The binder covers a patch of the excinuclease ATPase subunit where several strands and their neighbouring loops present hydrophobic side chains among polar and charged ones. It is an antibody Fv, and both chains reach this surface. The structures here are computed, so every effect on binding is a prediction rather than a measurement.

Target: MKFLTLLLSATLFLVAPEAYSRDTAHNFSIQDALQSSDFKEKLDPSIRLYFGKQGHSKVKHSYGNVSTNKKTNAFNKKDEEACRWVLLSALISLQQRAKKDGGNAVINITSNYKKKKMSSTSEYECHAGNILAGVALTGDIVILAK

Starting Fv: VH: QVQLQESGPGLVKPSETLSLTCTVSGFITDDYAEHWVRQAPGKGLEWLGVIDHKGTTSYNTPFTSRLTISVDTSKNQFSLKLSSVTAADTAVYYCAREDLEGDTHWGQGTLVTVSS VL: EIVLTQSPDFQSVTPKEKVTITCRASQSVSTRLHWYQQKPDQSPKLLIKHASTLVSGIPSRFSGSGSGTDFTLTINSLEAEDAATYYCQQDFSTPLTFGQGTKLEIK

Predicted starting complex, target first:
Amino acid sequence: MKFLTLLLSATLFLVAPEAYSRDTAHNFSIQDALQSSDFKEKLDPSIRLYFGKQGHSKVKHSYGNVSTNKKTNAFNKKDEEACRWVLLSALISLQQRAKKDGGNAVINITSNYKKKKMSSTSEYECHAGNILAGVALTGDIVILAK
Amino acid sequence: QVQLQESGPGLVKPSETLSLTCTVSGFITDDYAEHWVRQAPGKGLEWLGVIDHKGTTSYNTPFTSRLTISVDTSKNQFSLKLSSVTAADTAVYYCAREDLEGDTHWGQGTLVTVSS
Amino acid sequence: EIVLTQSPDFQSVTPKEKVTITCRASQSVSTRLHWYQQKPDQSPKLLIKHASTLVSGIPSRFSGSGSGTDFTLTINSLEAEDAATYYCQQDFSTPLTFGQGTKLEIK
Repeated sequence: MKFLTLLLSATLFLVAPEAYSRDTAHNFSIQDALQSSDFKEKLDPSIRLYFGKQGHSKVKHSYGNVSTNKKTNAFNKKDEEACRWVLLSALISLQQRAKKDGGNAVINITSNYKKKKMSSTSEYECHAGNILAGVALTGDIVILAK
Repeated sequence: QVQLQESGPGLVKPSETLSLTCTVSGFITDDYAEHWVRQAPGKGLEWLGVIDHKGTTSYNTPFTSRLTISVDTSKNQFSLKLSSVTAADTAVYYCAREDLEGDTHWGQGTLVTVSS
Repeated sequence: EIVLTQSPDFQSVTPKEKVTITCRASQSVSTRLHWYQQKPDQSPKLLIKHASTLVSGIPSRFSGSGSGTDFTLTINSLEAEDAATYYCQQDFSTPLTFGQGTKLEIK
């Protein structure tokens, strides 16, 4: 007596990775932005900045998590140019908050657009839609050991 | 849902200044860009310019010498002035708002006629 | 300045037919191409953003496709209320520009 073997095909639902930009979302290089003259000039070197799981020295004290949400116009600017400007604004805001609290660093800096986190050591998320650009960041204000 | 409303004179004499105000039911903030667009009778849409909450503008090239867009965030208003008008400036004028997601909201439009 | 050229300028169509409107950009606009519907005596209404994203509340018979320089708006089963003028619009760079429009009429 021959039994009919039923082939069960498993339908694999492939969820496309969210590594690529949606219509307005972009991931740009943190290092390229930090090397620009505007970042070197305007960032406070006494407040260290660490994105995602970037290595840092021991945390001596934490003042907790803070967020910033910055936007600018992209009028007559390419997406990455507008995004760098708004990233700079967001980082300055984090540094000013660290200084006010008595911290010396901001760690675990993570993109946080509409409370959807994107953590990376090398890229930041910017929304460069029609003619607006926006960067939302969160990070921990801390005192790091030397 | 945000609403935008154009207001101003419907009749302007040649060589004078066309002046319109758009009132927004919400706030003018860094979440938005505020546009002016016009449409001559029986013709297509023509973008005039855009302003952000800080007053930074970009104008369509033919209008750079005649057009001023301004914003008053305390009144939730942005405005258009077009100087030295002619009959060619007769159009329905729209204000429109754009967000980071690319969604737009438009006023109902106001007809401005340039005539003696 | 990026010029958008629509085709056709005018089309008279029977209800339930499939309608296709094209928009060609004079240079690449990536996916920064949007479609508007304007009915007589009304303000423009956004249908499709970023080439292919249907705006919330717009009927699913509308769809968009394309990237770079060549874009298409499709109405898969035309309804009487779809009689309107359709514009493509780019925001890849300022100045923002519209196509010349495509007028659809119902036979």

Numbering runs sequentially along each chain. Antibody residues are marked heavy or light, and all others belong to the target. Each trial is made on, and compared with, the best design so far, called the parent.

## Trial 1

Heavy T56F/S58K enlarges two small CDR-H2 residues that rest against the target's F75. Predicted affinity falls, and the parent stays. The variant has no reliable pose, but there may be too little room around F75 for both a ring and a long, charged side chain.

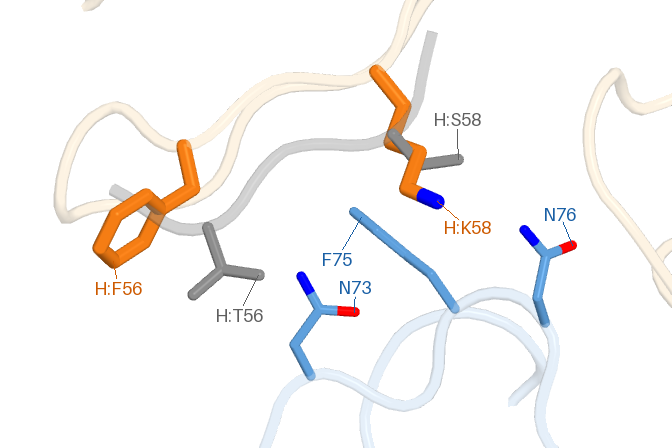
Heavy T56F/S58K beside target N73, F75 and N76, with old side chains gray, new ones orange and target residues blue. Only one of the repeated predictions is pictured each time, with dashes for its possible hydrogen bonds; the description keeps to bonds found in a majority of the models.

## Trial 2

Heavy D31F/S58T comes with light T94Q. Heavy D31 forms a salt bridge with K71, heavy S58 touches F75, and light T94 hydrogen-bonds to N76. This variant is predicted to bind much more weakly. Its geometry is uncertain and no replacement is isolated, although phenylalanine cannot preserve the salt bridge.

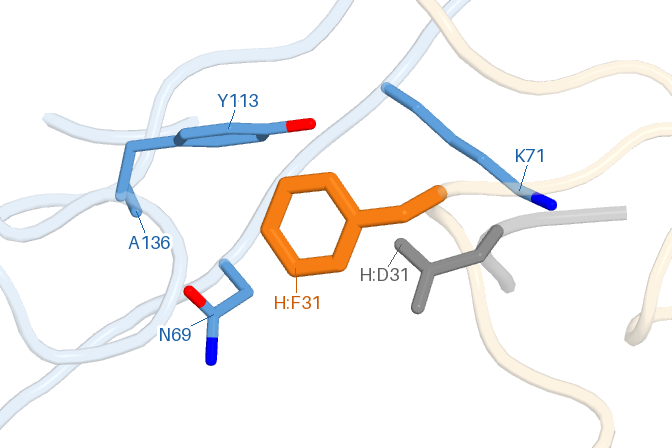
Heavy D31F with target N69, K71 and Y113.

## Trial 3

Heavy A33K/D99I is combined with light T53Y. Heavy A33 sits against I131 and L132, heavy D99 grazes N130 and L132, and light T53 hydrogen-bonds to D23. Predicted affinity falls steeply. With no dependable structure, I can only suspect the cost of burying lysine against two hydrophobic side chains.

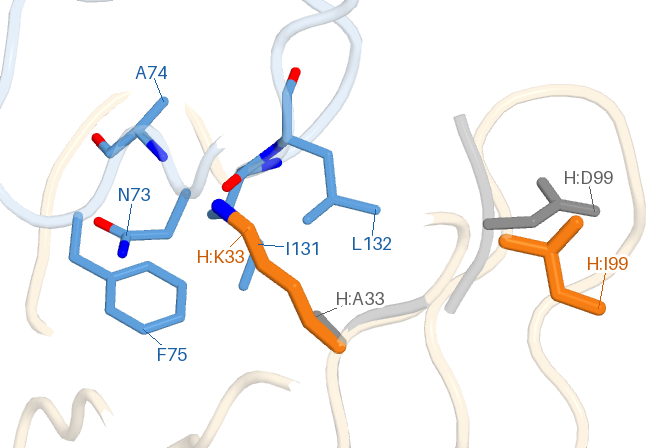
Heavy A33K/D99I laid onto the parent's pose, near target F75, I131 and L132.

## Trial 4

Heavy V50A/E101F changes a valine touching F75 and I131, and a glutamate that hydrogen-bonds to Y113 and pairs with K114. The combination is predicted to be very harmful. The variant cannot be placed with confidence; lost packing and the lost charge pair could both contribute.

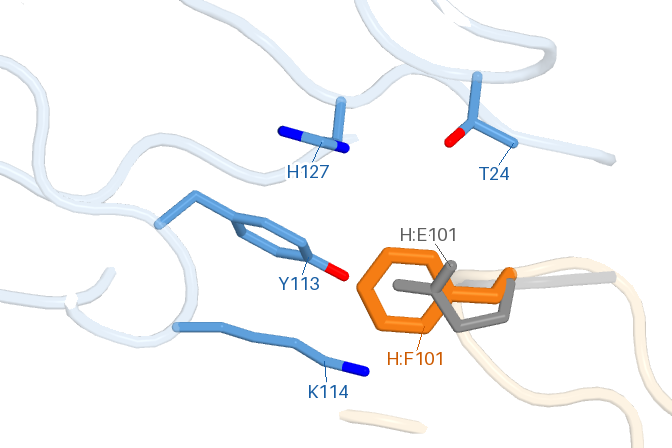
Heavy E101F overlaid on the parent's pose, with target Y113 and K114.

## Trial 5

Light R32Y replaces the CDR-L1 arginine that forms a salt bridge with D79 and hydrogen-bonds to the backbone of G129 and N130. The result is expected to be a far weaker binder. Its contacts are unresolved, but tyrosine lacks the charge and multiple hydrogen-bond donors that probably suit arginine to this site.

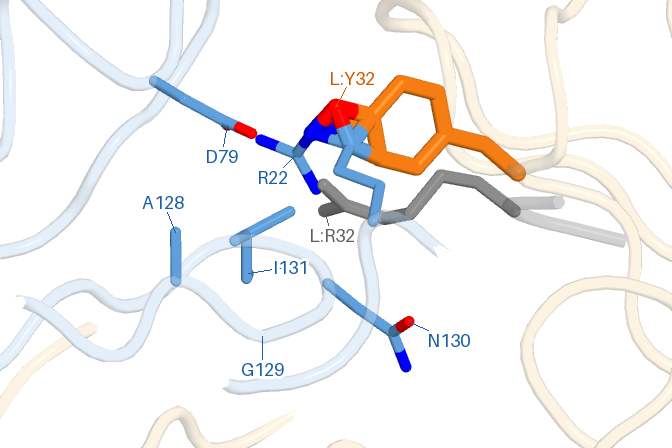
Light R32Y among target D79, G129 and N130.

## Trial 6

Heavy Y32R alters a residue that only brushes L132, while light T94G removes the side chain at a position bonded to N76. Predicted affinity falls sharply, leaving the starting design as parent. No clear pose emerges, so added charge in CDR-H1 and a looser CDR-L3 both remain possible causes.

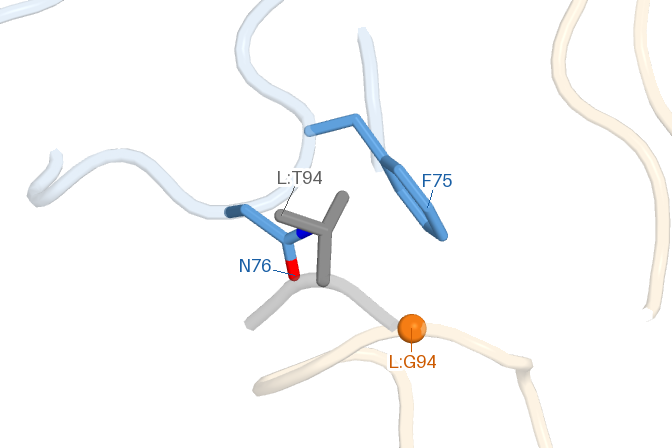
Light T94G beside target F75 and N76.

## Trial 7

Light T94F exchanges that same hydrogen-bonding threonine for an aromatic residue. The variant is predicted to bind more tightly and becomes the parent. The ring lies against F75, N76 and I131, and heavy S58 gains a hydrogen bond to N76. In this background, the extra packing seems to pay while N76 finds another partner.

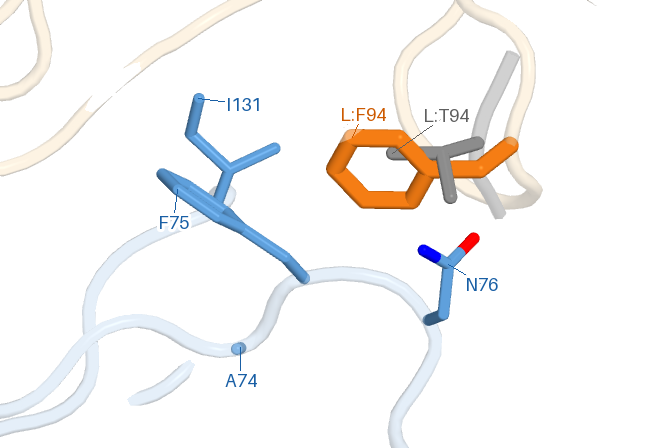
Light T94F with target F75, N76 and I131.

## Trial 8

Light R32D reverses the charge of the arginine that still holds D79, G129 and N130. It is predicted to be strongly harmful. The model offers no trustworthy arrangement, but aspartate would plausibly repel D79, and its side chain cannot donate hydrogen bonds to the target's backbone.

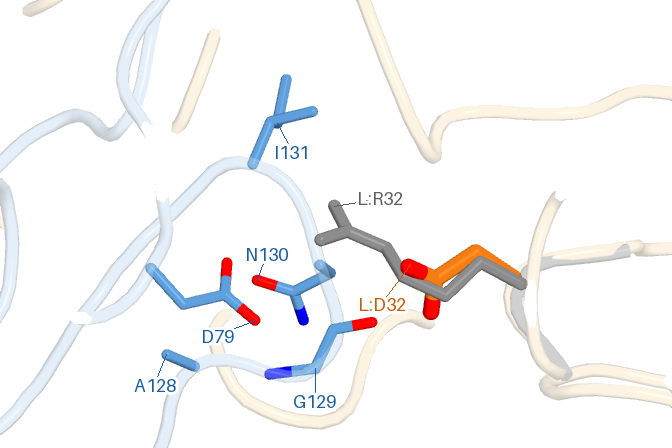
Light R32D placed on the parent's pose, near target D79, G129 and N130.

## Trial 9

In heavy H35V/D52V/T57S, the histidine and threonine make only glancing contact, with I131 and F75 respectively. The aspartate hydrogen-bonds to N73 and leans on F75. Predicted affinity falls a long way. Losing the bond to N73 is a reasonable suspect, though the pose is uncertain and the effects cannot be separated.

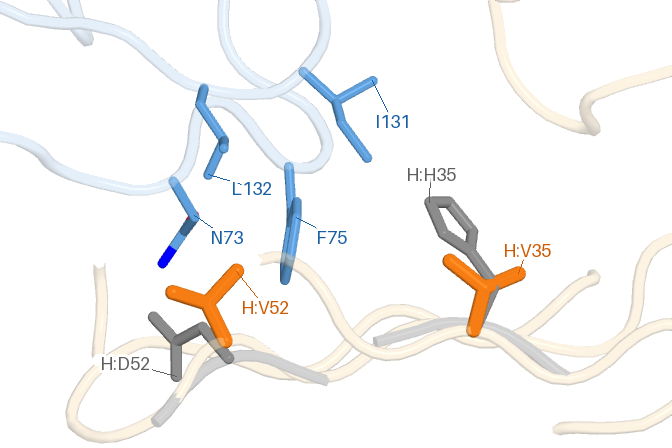
Heavy H35V/D52V on the parent's pose, with target N73, F75 and I131.

## Trial 10

Heavy D31W/A33F/S58M adds bulk at each position. Heavy D31 pairs with K71, heavy A33 nestles against F75, I131 and L132, and heavy S58 touches F75 while bonding to N76. A much weaker binder is expected. No convincing complex is modelled; crowding and lost polar contacts are both plausible reasons.

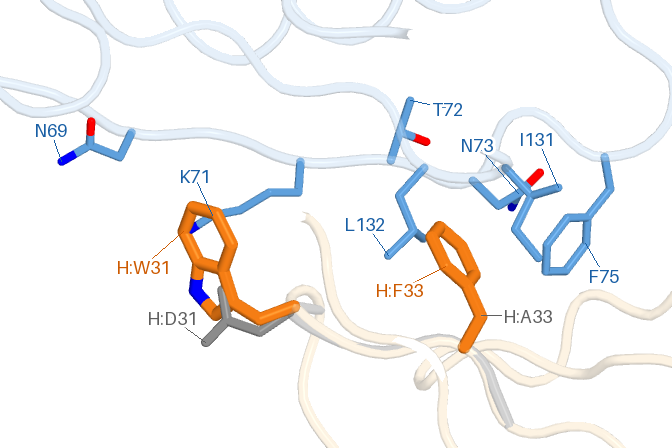
Heavy D31W/A33F laid onto the parent's pose, with target K71, F75, I131 and L132.

## Trial 11

Heavy A33Y/L100F/E101T changes the same alanine along with two CDR-H3 residues. Heavy L100 lies across Y113 and L132 through G134, its backbone bonded to N130, while heavy E101 engages Y113 and K114. The variant is predicted to bind far more weakly. Its placement is unclear. Every enlargement of heavy A33 has fared badly, suggesting tight space, but each came with other replacements.

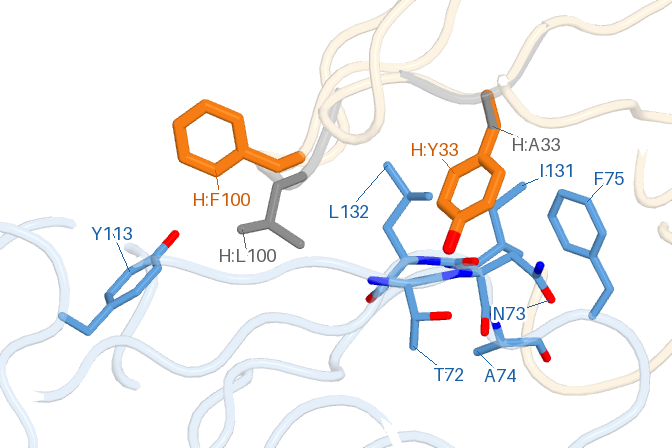
Heavy A33Y/L100F on the parent's pose, near target F75, Y113, I131 and L132.

## Trial 12

Heavy E34Y/E98T comes with light F92K. Heavy E98 touches I131, and the other two have no consistent target contact. Predicted affinity rises, and all three replacements pass into the parent.

Heavy Y34 makes no lasting contact either, heavy T98 skims L132, and light K92 bonds to N130 through its backbone. Heavy A33 loses I131, and light R32 gives up its bonds to G129 and N130. These contacts do not explain the gain, though removing an acid beside hydrophobic I131 might help.

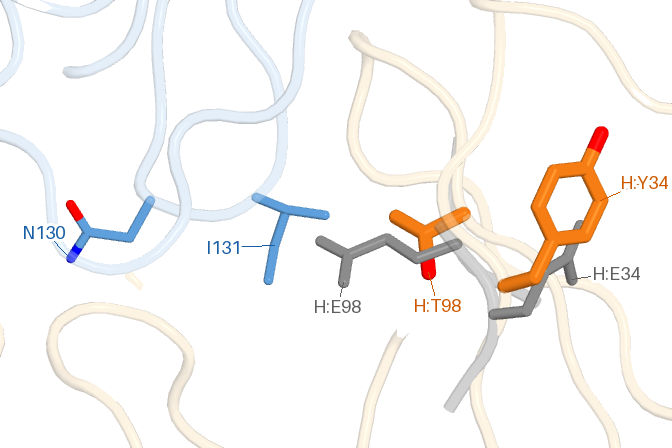
Heavy E34Y/E98T with target N130 and I131.

## Trial 13

Light R32D is now made in a parent whose arginine pairs with D79 and bonds to the backbone of D23. Again, predicted affinity falls sharply. The variant's pose is undetermined, but an acid between two target acids is probably unfavorable.

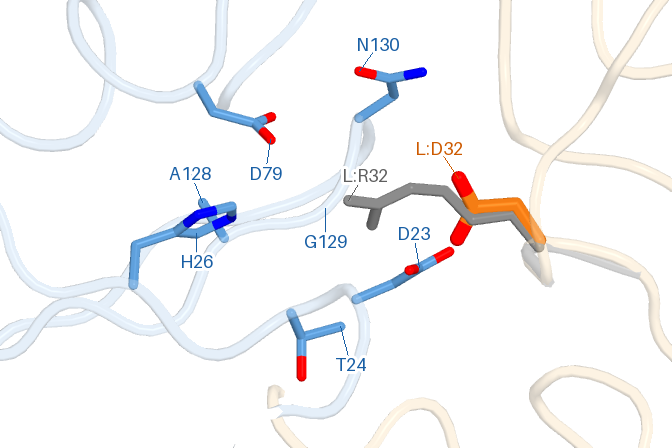
Light R32D overlaid on the parent's pose, with target D23, D79 and A128.

## Trial 14

Light D91M/F94T changes two CDR-L3 residues. The aspartate touches I131 and bonds to N130 through its backbone, while the phenylalanine contacts F75, N76 and N130. The pair is predicted to be helpful, and this variant becomes the parent.

Light M91 rests on N130, and light T94 hydrogen-bonds to both the side chain and backbone of N76 while touching I131. Heavy V50 gains contact with I131 and light T31 with D23; heavy L100 gains a backbone bond to N130 but leaves Y113. The interface appears to resettle, and this trial alone credits neither replacement.

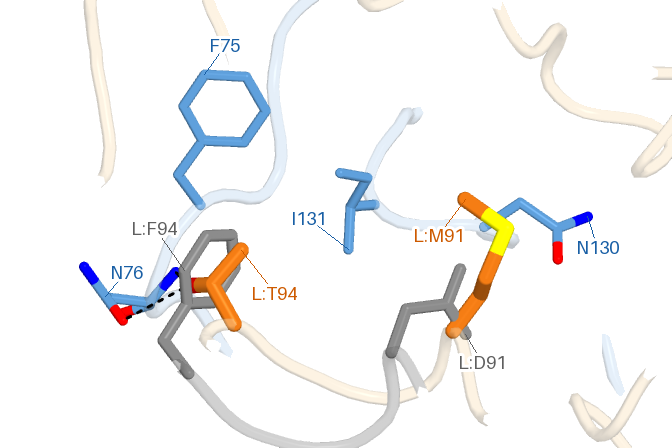
Light D91M/F94T beside target F75, N76, N130 and I131.

## Trial 15

Light M91D returns aspartate in place of the methionine lying against N130. The variant is expected to be a much weaker binder. Aspartate scarcely reaches N130 or I131, light T94 loses I131 and its bond to the N76 backbone, and light H50 stops packing against Y20, although heavy L100 and E101 gain contact with Y113. Methionine probably fills space that a short, charged side chain cannot, steadying the neighbouring contacts.

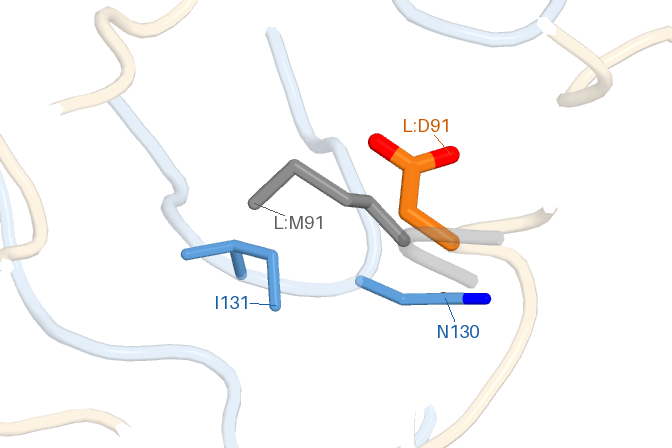
Light M91D next to target N130 and I131.

## Trial 16

Light T94F replaces the threonine that now bonds to N76 and touches I131. Predicted affinity falls steeply, so the parent stands. There is no reliable pose to explain the contrast with trial 7. Light positions 91 and 94 may be coupled, with methionine favoring a loop arrangement that suits threonine's hydrogen bonds and leaves little room for a ring.

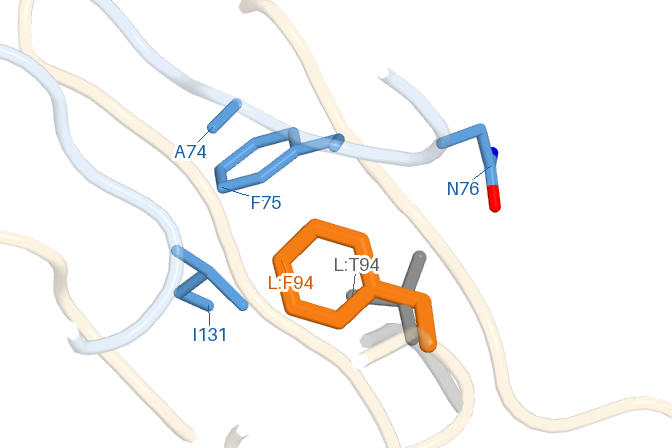
Light T94F laid onto the parent's pose, with target F75, N76 and I131.

## What the predictions favor

The best design overall comes from trial 14 and is predicted to bind far more tightly than the start. It carries heavy E34Y/E98T and light D91M/F92K, with threonine back at light position 94.

Final Fv: VH: QVQLQESGPGLVKPSETLSLTCTVSGFITDDYAYHWVRQAPGKGLEWLGVIDHKGTTSYNTPFTSRLTISVDTSKNQFSLKLSSVTAADTAVYYCARTDLEGDTHWGQGTLVTVSS VL: EIVLTQSPDFQSVTPKEKVTITCRASQSVSTRLHWYQQKPDQSPKLLIKHASTLVSGIPSRFSGSGSGTDFTLTINSLEAEDAATYYCQQMKSTPLTFGQGTKLEIK

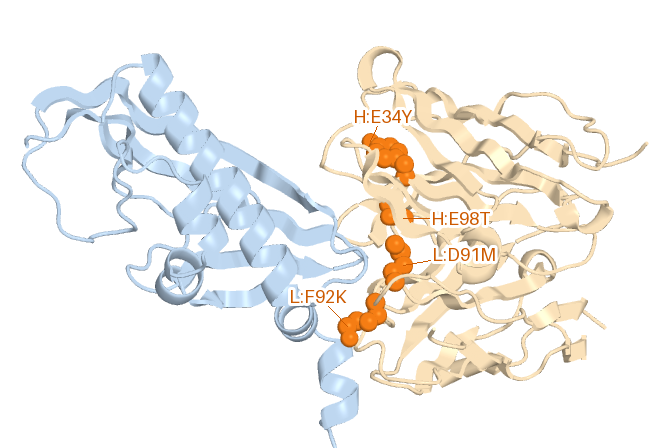
The final complex, with the target pale blue, the binder pale orange and side chains that differ from the start as orange spheres.

Over the target's F75, I131 and L132, the predictions favor modest aliphatic side chains: heavy A33, V50 and L100, and light L96, with small heavy S58 alongside. Polar partners surround them: heavy D31 for K71, heavy D52 for N73, heavy E101 for Y113 and K114, and light H34 and H50 for N130. These preferences rest on modelled contacts and, where tested, combined replacements.

Single replacements give firmer support on the light chain. The predictions favor arginine at light 32 facing D79, methionine over aspartate at light 91 against N130 and, alongside that methionine, threonine at light 94 bonding to N76. They argue against acids at light 32 and 91 and, more tentatively, against bulk at heavy 33 or removing the acids that meet the target's lysines.